# A minibinder on the helical face of a winged helix-turn-helix protein

The binder covered a mostly helical surface on its target, a winged helix-turn-helix domain-containing protein from Micrococcales, where exposed valines and tyrosines lay among charged side chains. Nothing here was measured: structures and binding outcomes alike were computational predictions.

Target sequence: MPEDTTLHVGRCVLDPVARELTCDGEPVQLSPRELQLAHLLMSHADRVVTRREALEAVWGSAARENVLDVYIRYLRARLGADAIATARGIGYRFLG

Starting minibinder, 80 residues: MSEAEFERAMRELRRELRREQEAIAADYVPDPAARRRILAELERAYDEQVRENRSMPVKNLQLALRSGSKDLLAELIDAQ

Structure prediction before any mutation:
């Protein structure tokens, strides 16, 4: 049973099979789209995920830029203002 | 759950979502008329979803309303 089925970044642990996120040991309820975005960011927490990459992966199109920023705001409301860093002009990096 | 309890739960959730929607729309949509149109469309979509899904367990309906409202708000902002 590989321990790599879960993602551990900072305070946050994501079980992608169970679709369960905890931060500081406390459950965090996310909508399906919030979970998709969190999963993507946590999977690549060692680098900045570009805006184009995130938009294509979660929304299937990079043509609409505001939706990503709005969902980052949703995630920060759930996880804390410092959980996700903005790399201005580039994208976002999950810190936990 | 009684009808009164259901109606109270839906009113409280609508109010919670409206507060979030107003705050986000104020940040991304400078034109007040556009903000009013966005908020009105969100309210109509909410009411329709409640009407169409009254038989759903209330916790499941609340999750669907939260998710749908977030998706729709983000799409309406992008359409500006």

From binder helix 1, I24 lay against target V70, R73 and Y74, E20 against Y74, and Y28 against D69 and V70, while D27 formed a salt bridge with R73. From helix 3, binder K70, D71 and E75 paired with target E34, R33 and R64, respectively. Binder A74 rested on target V67 and V70, and binder I77 and D78 met target N66.

Each mutant was built on, and compared with, the best design so far, called the reference. All mutations were in the binder.

## E22R and A64E

Against the reference, E22R with A64E was predicted to lose on binding. Neither E22 in helix 1 nor A64 in helix 3 had touched the target consistently, and the mutant could not be placed reliably, so the contacts did not explain the loss.

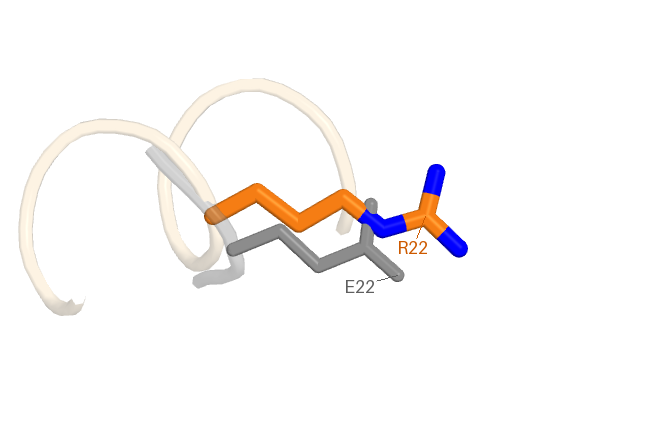
E22R, with no target residue near enough to draw; close-ups show old side chains in gray, new ones in orange and target residues in blue. Here and below, any dashes link polar atoms that lie close in one sampled model; the text goes by what most predictions agree on, which may be fewer bonds.

## I24S and D71E

Next came I24S with D71E, which hurt predicted binding badly. I24 had covered target V70, R73 and Y74, and D71 had bonded to target R33 and Y71. No dependable binding mode emerged, perhaps because a small, polar serine could not replace isoleucine on that largely nonpolar patch.

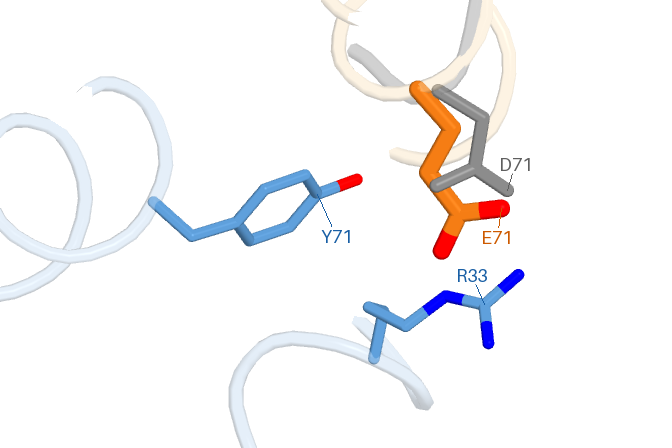
D71E beside target R33 and Y71, with the mutant laid onto the reference pose.

## D71E and D78A

With D71E and D78A, the binder was expected to bind more tightly, and both were carried forward. E71 kept the salt bridge to target R33 and the backbone hydrogen bond to Y71. A78 still lay against target R64 and N66, without the aspartate's hydrogen bonds to N66 and V67. Elsewhere, binder I77 gained target V70, while binder E20, Y28 and A74 lost their packing on Y74, D69 and V67, respectively.

Alanine favors a helix and is cheaper to desolvate than aspartate, which may have helped, though neither mutation was isolated. Since E71 was tolerated here, I24S became the likelier cause of the preceding loss.

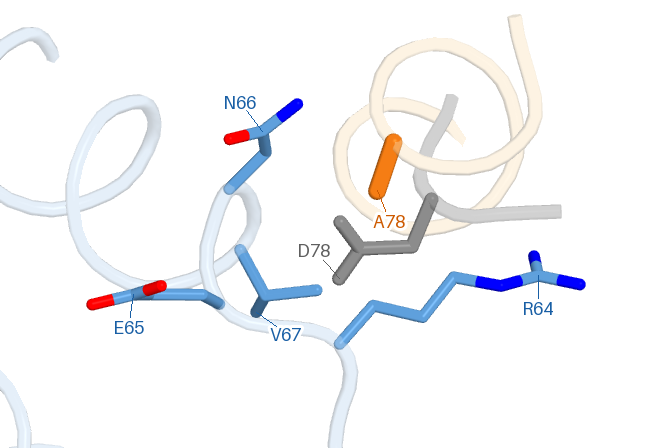
D78A beside target R64, E65, N66 and V67.

## E52R and S67D

The binder bearing E52R and S67D was predicted to engage the target less tightly than the reference did. Position 52, in helix 2, had no lasting contact with either side chain. S67 had grazed target S31 and P32, and D67 settled against S31 without a hydrogen bond, possibly leaving its charge poorly compensated.

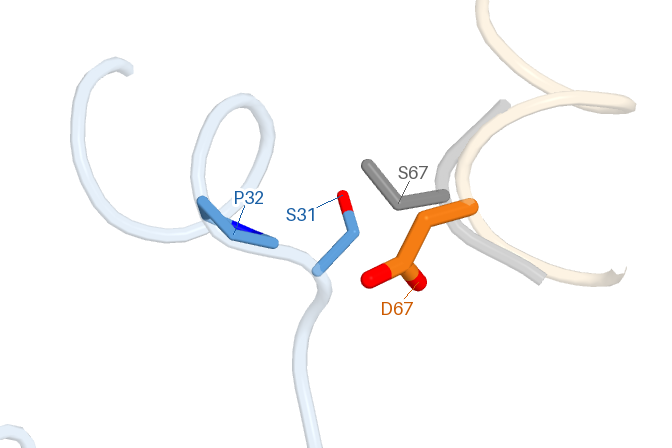
S67D beside target S31 and P32.

## D27E and E71A

When D27E and E71A were introduced, computed binding weakened. E27 preserved the salt bridge to target R73. A71 kept the backbone hydrogen bond to target Y71 but could not pair with R33, which seemed the more probable source of the loss.

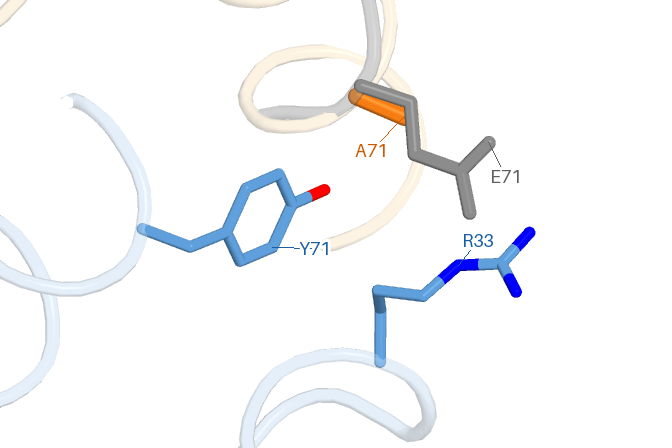
E71A beside target R33 and Y71.

## Y28S and E71I

In the Y28S and E71I mutant, the modelled association was far weaker than in the reference. Y28 had by now been leaning on target R73, and E71 pairing with R33. The mutant had no well-defined position, plausibly because it removed an aromatic contact from one helix and a charge pair from the other.

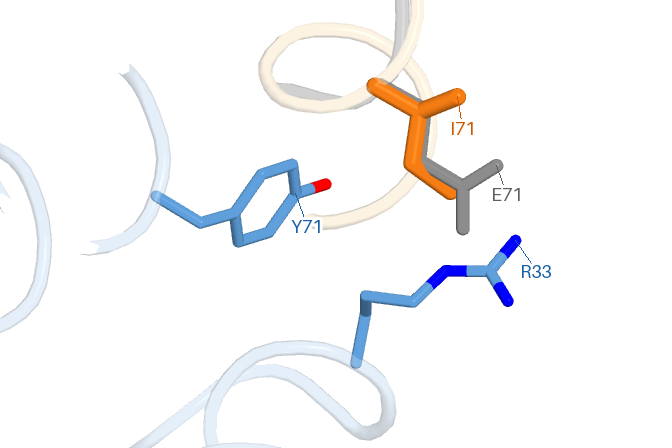
E71I beside target R33 and Y71, with the mutant superposed on the reference pose.

## K70R and E75Q

K70R with E75Q lost heavily to the reference in predicted binding. K70 had paired with target E34 and lain against Y74, close to the like charge of R78, whereas E75 now only brushed R64. Arginine's broader head may have fitted poorly beside R78, but the complex was too uncertain to tell.

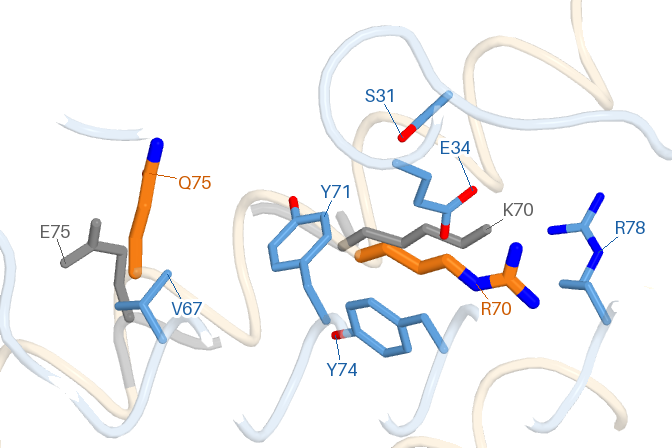
K70R and E75Q with target S31, E34, V67, Y71, Y74 and R78.

## A23S and Y28R

Turning to A23S with Y28R, predicted binding suffered greatly. Both positions had faced target R73, A23 glancingly and Y28 more fully, and the mutant found no convincing placement. An arginine facing another arginine suggested repulsion, although losing the tyrosine ring, as in Y28S, might have been enough.

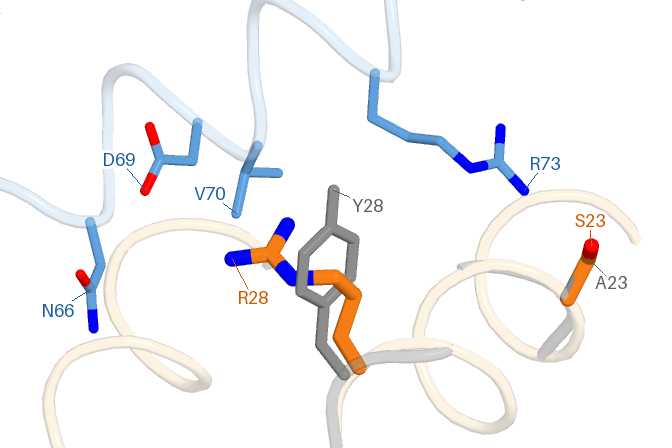
Y28R and A23S, laid onto the reference pose, with target N66, D69, V70 and R73.

## L73F and E75I

With L73F and E75I, the binder was expected to bind much less tightly. L73 had skimmed target Y74, whereas F73 pressed on V70, and binder E20 regained Y74. I75 gave up the glutamate's faint contact with target R64. These changes hardly explained so large a loss, though removing an acid near R64 may have contributed.

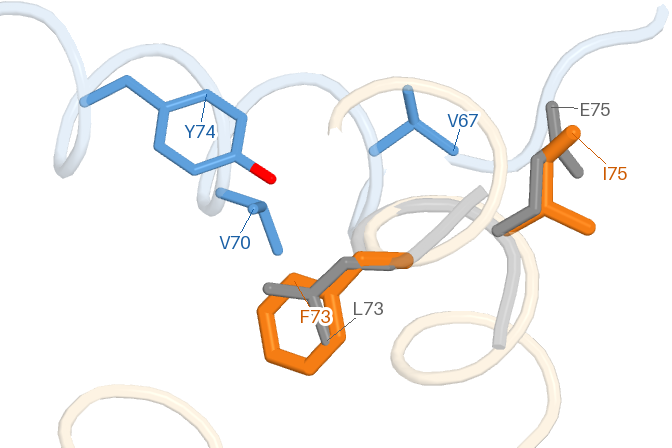
L73F and E75I with target V67, V70 and Y74.

## E71W and A78T

The binder bearing E71W and A78T held the target far more loosely than the reference in the prediction. E71 had paired with target R33, and A78 had sat against R64 and N66; the new contacts were unresolved. Tryptophan cannot form that salt bridge and threonine suits a helix less well than alanine, so either could have been responsible.

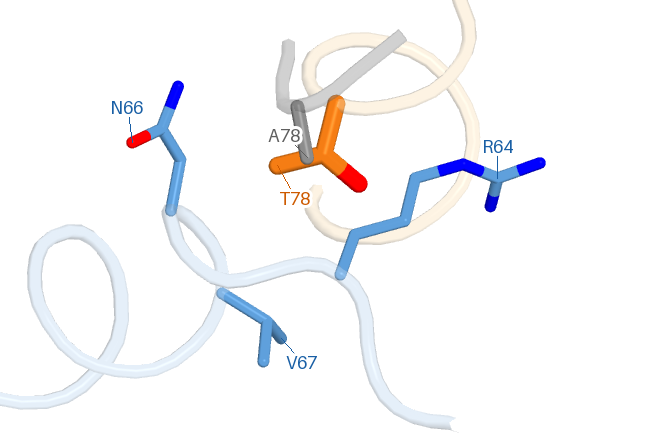
A78T beside target R64, N66 and V67.

## E20Q and E71I

Introducing E20Q and E71I weakened computed binding sharply. E20 had no persistent contact in the reference, so suspicion fell on E71I and the loss of its partner, target R33. Neither mutant containing E71I could be positioned with confidence, whereas the one containing E71A could, hinting that a branched side chain cost more than the missing charge alone.

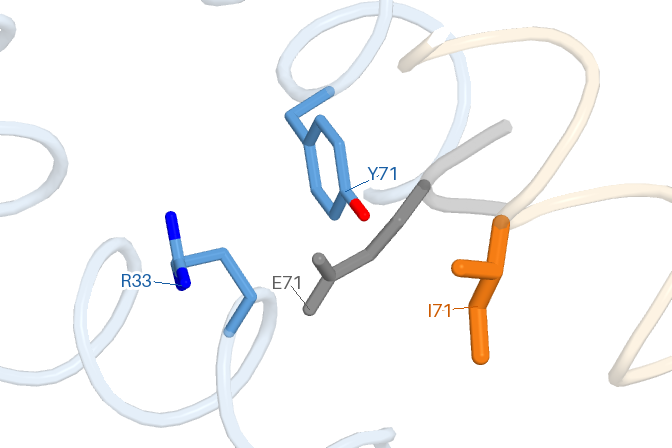
E71I beside target R33 and Y71.

## E20P and I24K

In the E20P and I24K mutant, predicted binding was much weaker than in the reference. I24 had rested on target Y74, and no trustworthy arrangement replaced that contact. Proline may have disrupted helix 1, and lysine would have brought a positive charge near target R73.

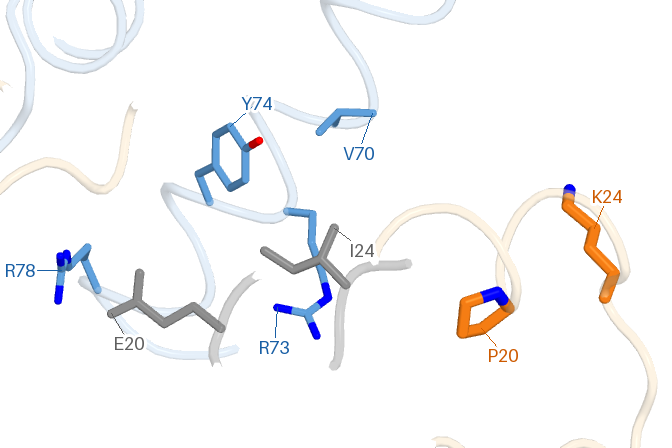
I24K and E20P, superposed on the reference pose, with target V70, R73, Y74 and R78.

## I77Y and A78Y

Against the reference, I77Y with A78Y was predicted to lose by a wide margin. I77 had contacted target V70, and A78 target R64 and N66. The mutant's orientation was unclear, but adjacent tyrosines may have been too bulky for this end of helix 3.

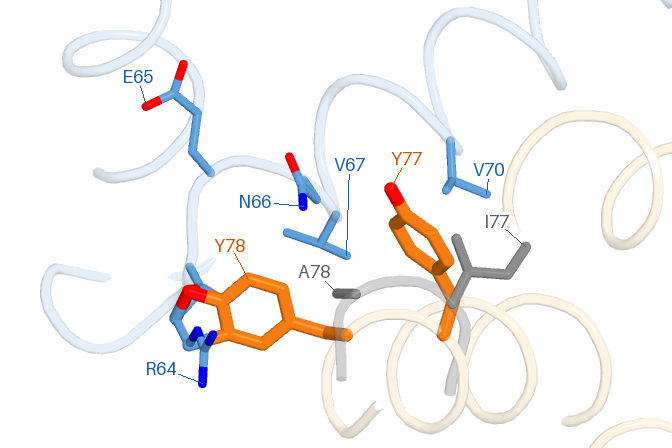
A78Y and I77Y with target R64, E65, N66, V67 and V70.

## S67A and I77F

Then came S67A with I77F, which hurt modelled binding. A67 grazed target S31 and P32 as serine had, and F77 met target V70 as isoleucine had. With the partners unchanged, the contacts gave no clear reason.

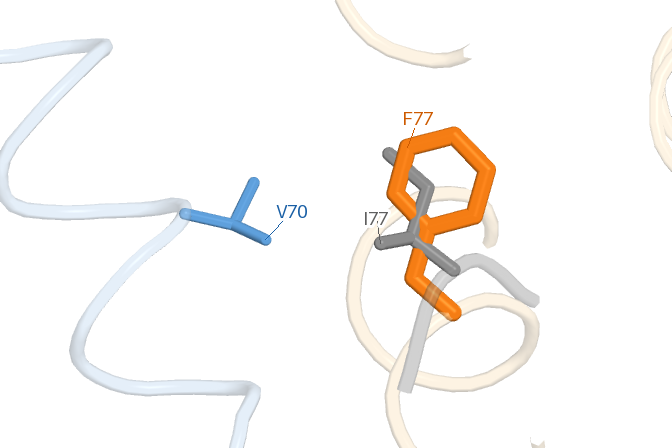
I77F beside target V70.

## S67D and K70L

With S67D and K70L, the binder was expected to bind more tightly, and this mutant became the reference. The binder shifted on the target. Where serine had only grazed the surface, D67 hydrogen-bonded to target S31, Y71 and the backbone of R33, near the start of a helix, a favorable place for a carboxylate. L70 lay on target Y71 and Y74, giving up the lysine's salt bridge to E34 but also removing a positive charge near R78.

Binder E20 and R66 picked up target Y74, and E71 hydrogen-bonded to W59. In exchange, target Y71 lost its backbone hydrogen bond with binder E71 and its packing with A74, and binder I77 eased off V70. Because S67D had been part of a loss alongside E52R, its value probably depended on L70 and the shifted pose.

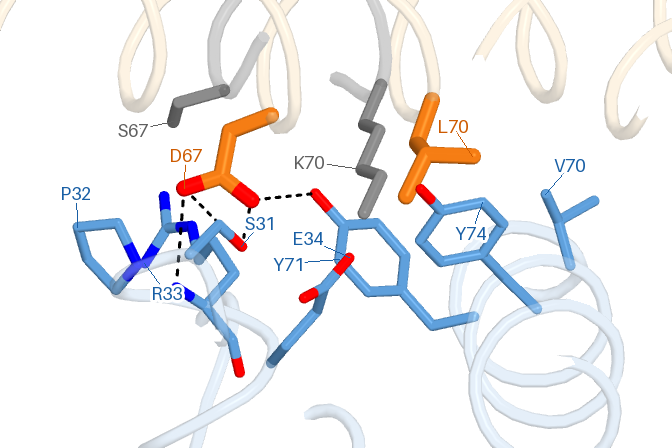
K70L and S67D with target S31, P32, R33, E34, V70, Y71 and Y74.

## Q21L and E52R

The binder bearing Q21L and E52R was predicted to engage the target far more tightly than the reference, and both were kept. Neither position contacted the target steadily, before or after. Yet binder L63 now packed against target S31, and binder R66 gained a salt bridge to E34 and a hydrogen bond to the Q29 backbone.

The effect was presumably indirect, perhaps through leucine steadying helix 1 within the binder. E52R had earlier appeared in a losing mutant, but on a different background, so the credit could not be assigned.

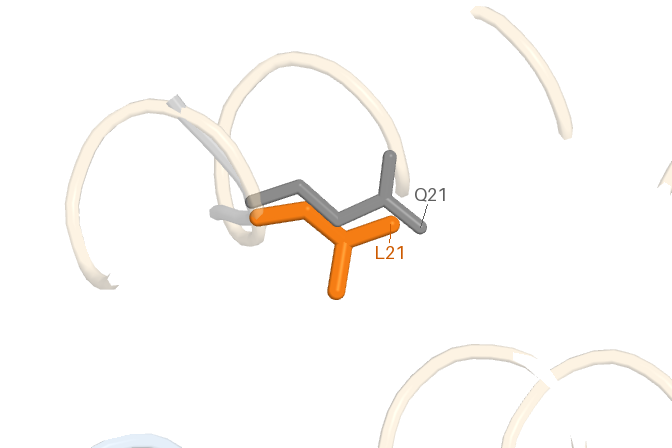
Q21L, with no target residue close enough to draw.

## L17R and I77L

When L17R and I77L were introduced, computed binding fell steeply. R17 lost the leucine's light touch on target Y74, L77 brushed N66 and V70 as isoleucine had, and binder A23 gained a backbone hydrogen bond to R73. Such small changes left the loss unexplained, though arginine may have disturbed the binder's own packing.

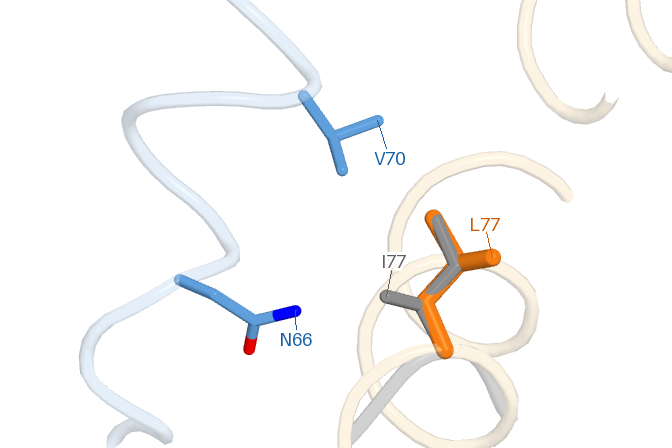
I77L beside target N66 and V70.

## I24D and L70Y

In the I24D and L70Y mutant, the predicted association was far weaker than in the reference. I24 had covered target R73 and Y74, and L70 target Y71 and Y74; the mutant yielded no reliable complex. Like serine and lysine before it, aspartate probably spoiled the nonpolar contact at position 24, and Y70 may have crowded the target's tyrosines.

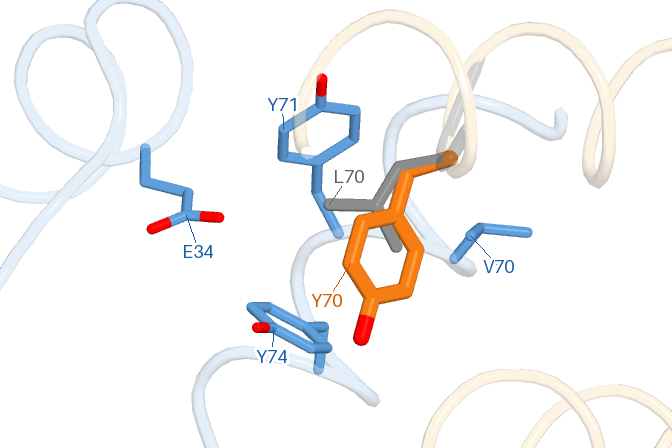
L70Y, laid onto the reference pose, with target E34, V70, Y71 and Y74.

## The resulting design and what the target favored

The best design carried Q21L, E52R, S67D, K70L, D71E and D78A, and was predicted to bind far better than the start, with a confidently modelled interface.

Final sequence: MSEAEFERAMRELRRELRRELEAIAADYVPDPAARRRILAELERAYDEQVRRNRSMPVKNLQLALRDGSLELLAELIAAQ

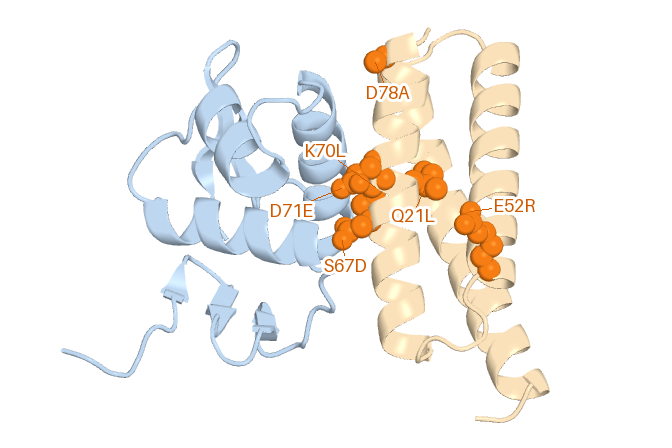
The final complex, with the target pale blue, the binder pale orange and side chains that differ from the start as orange spheres.

The predictions favored aliphatic side chains over the target's tyrosines, with binder I24 on R73 and Y74 and binder L70 on Y71 and Y74. Small residues suited the far end of helix 3, where binder A74 met N66, V67 and V70, and A78 met R64. Around these, they favored polar groups with matching partners: acids at binder 27 and 71 for target R73 and R33, aspartate at 67 for S31, Y71 and the R33 backbone when accompanied by L70, and arginine at 66 for E34 and Q29. Away from the interface, binder L21 and R52 were favored together.

Because mutations came in pairs, the cautions remained inferences. The predictions argued against polar or charged residues at binder 24, losing the ring at 28 or the acids at 71 and 75, aromatic bulk at 77 and 78, and placing arginine at 17 or proline at 20 in helix 1.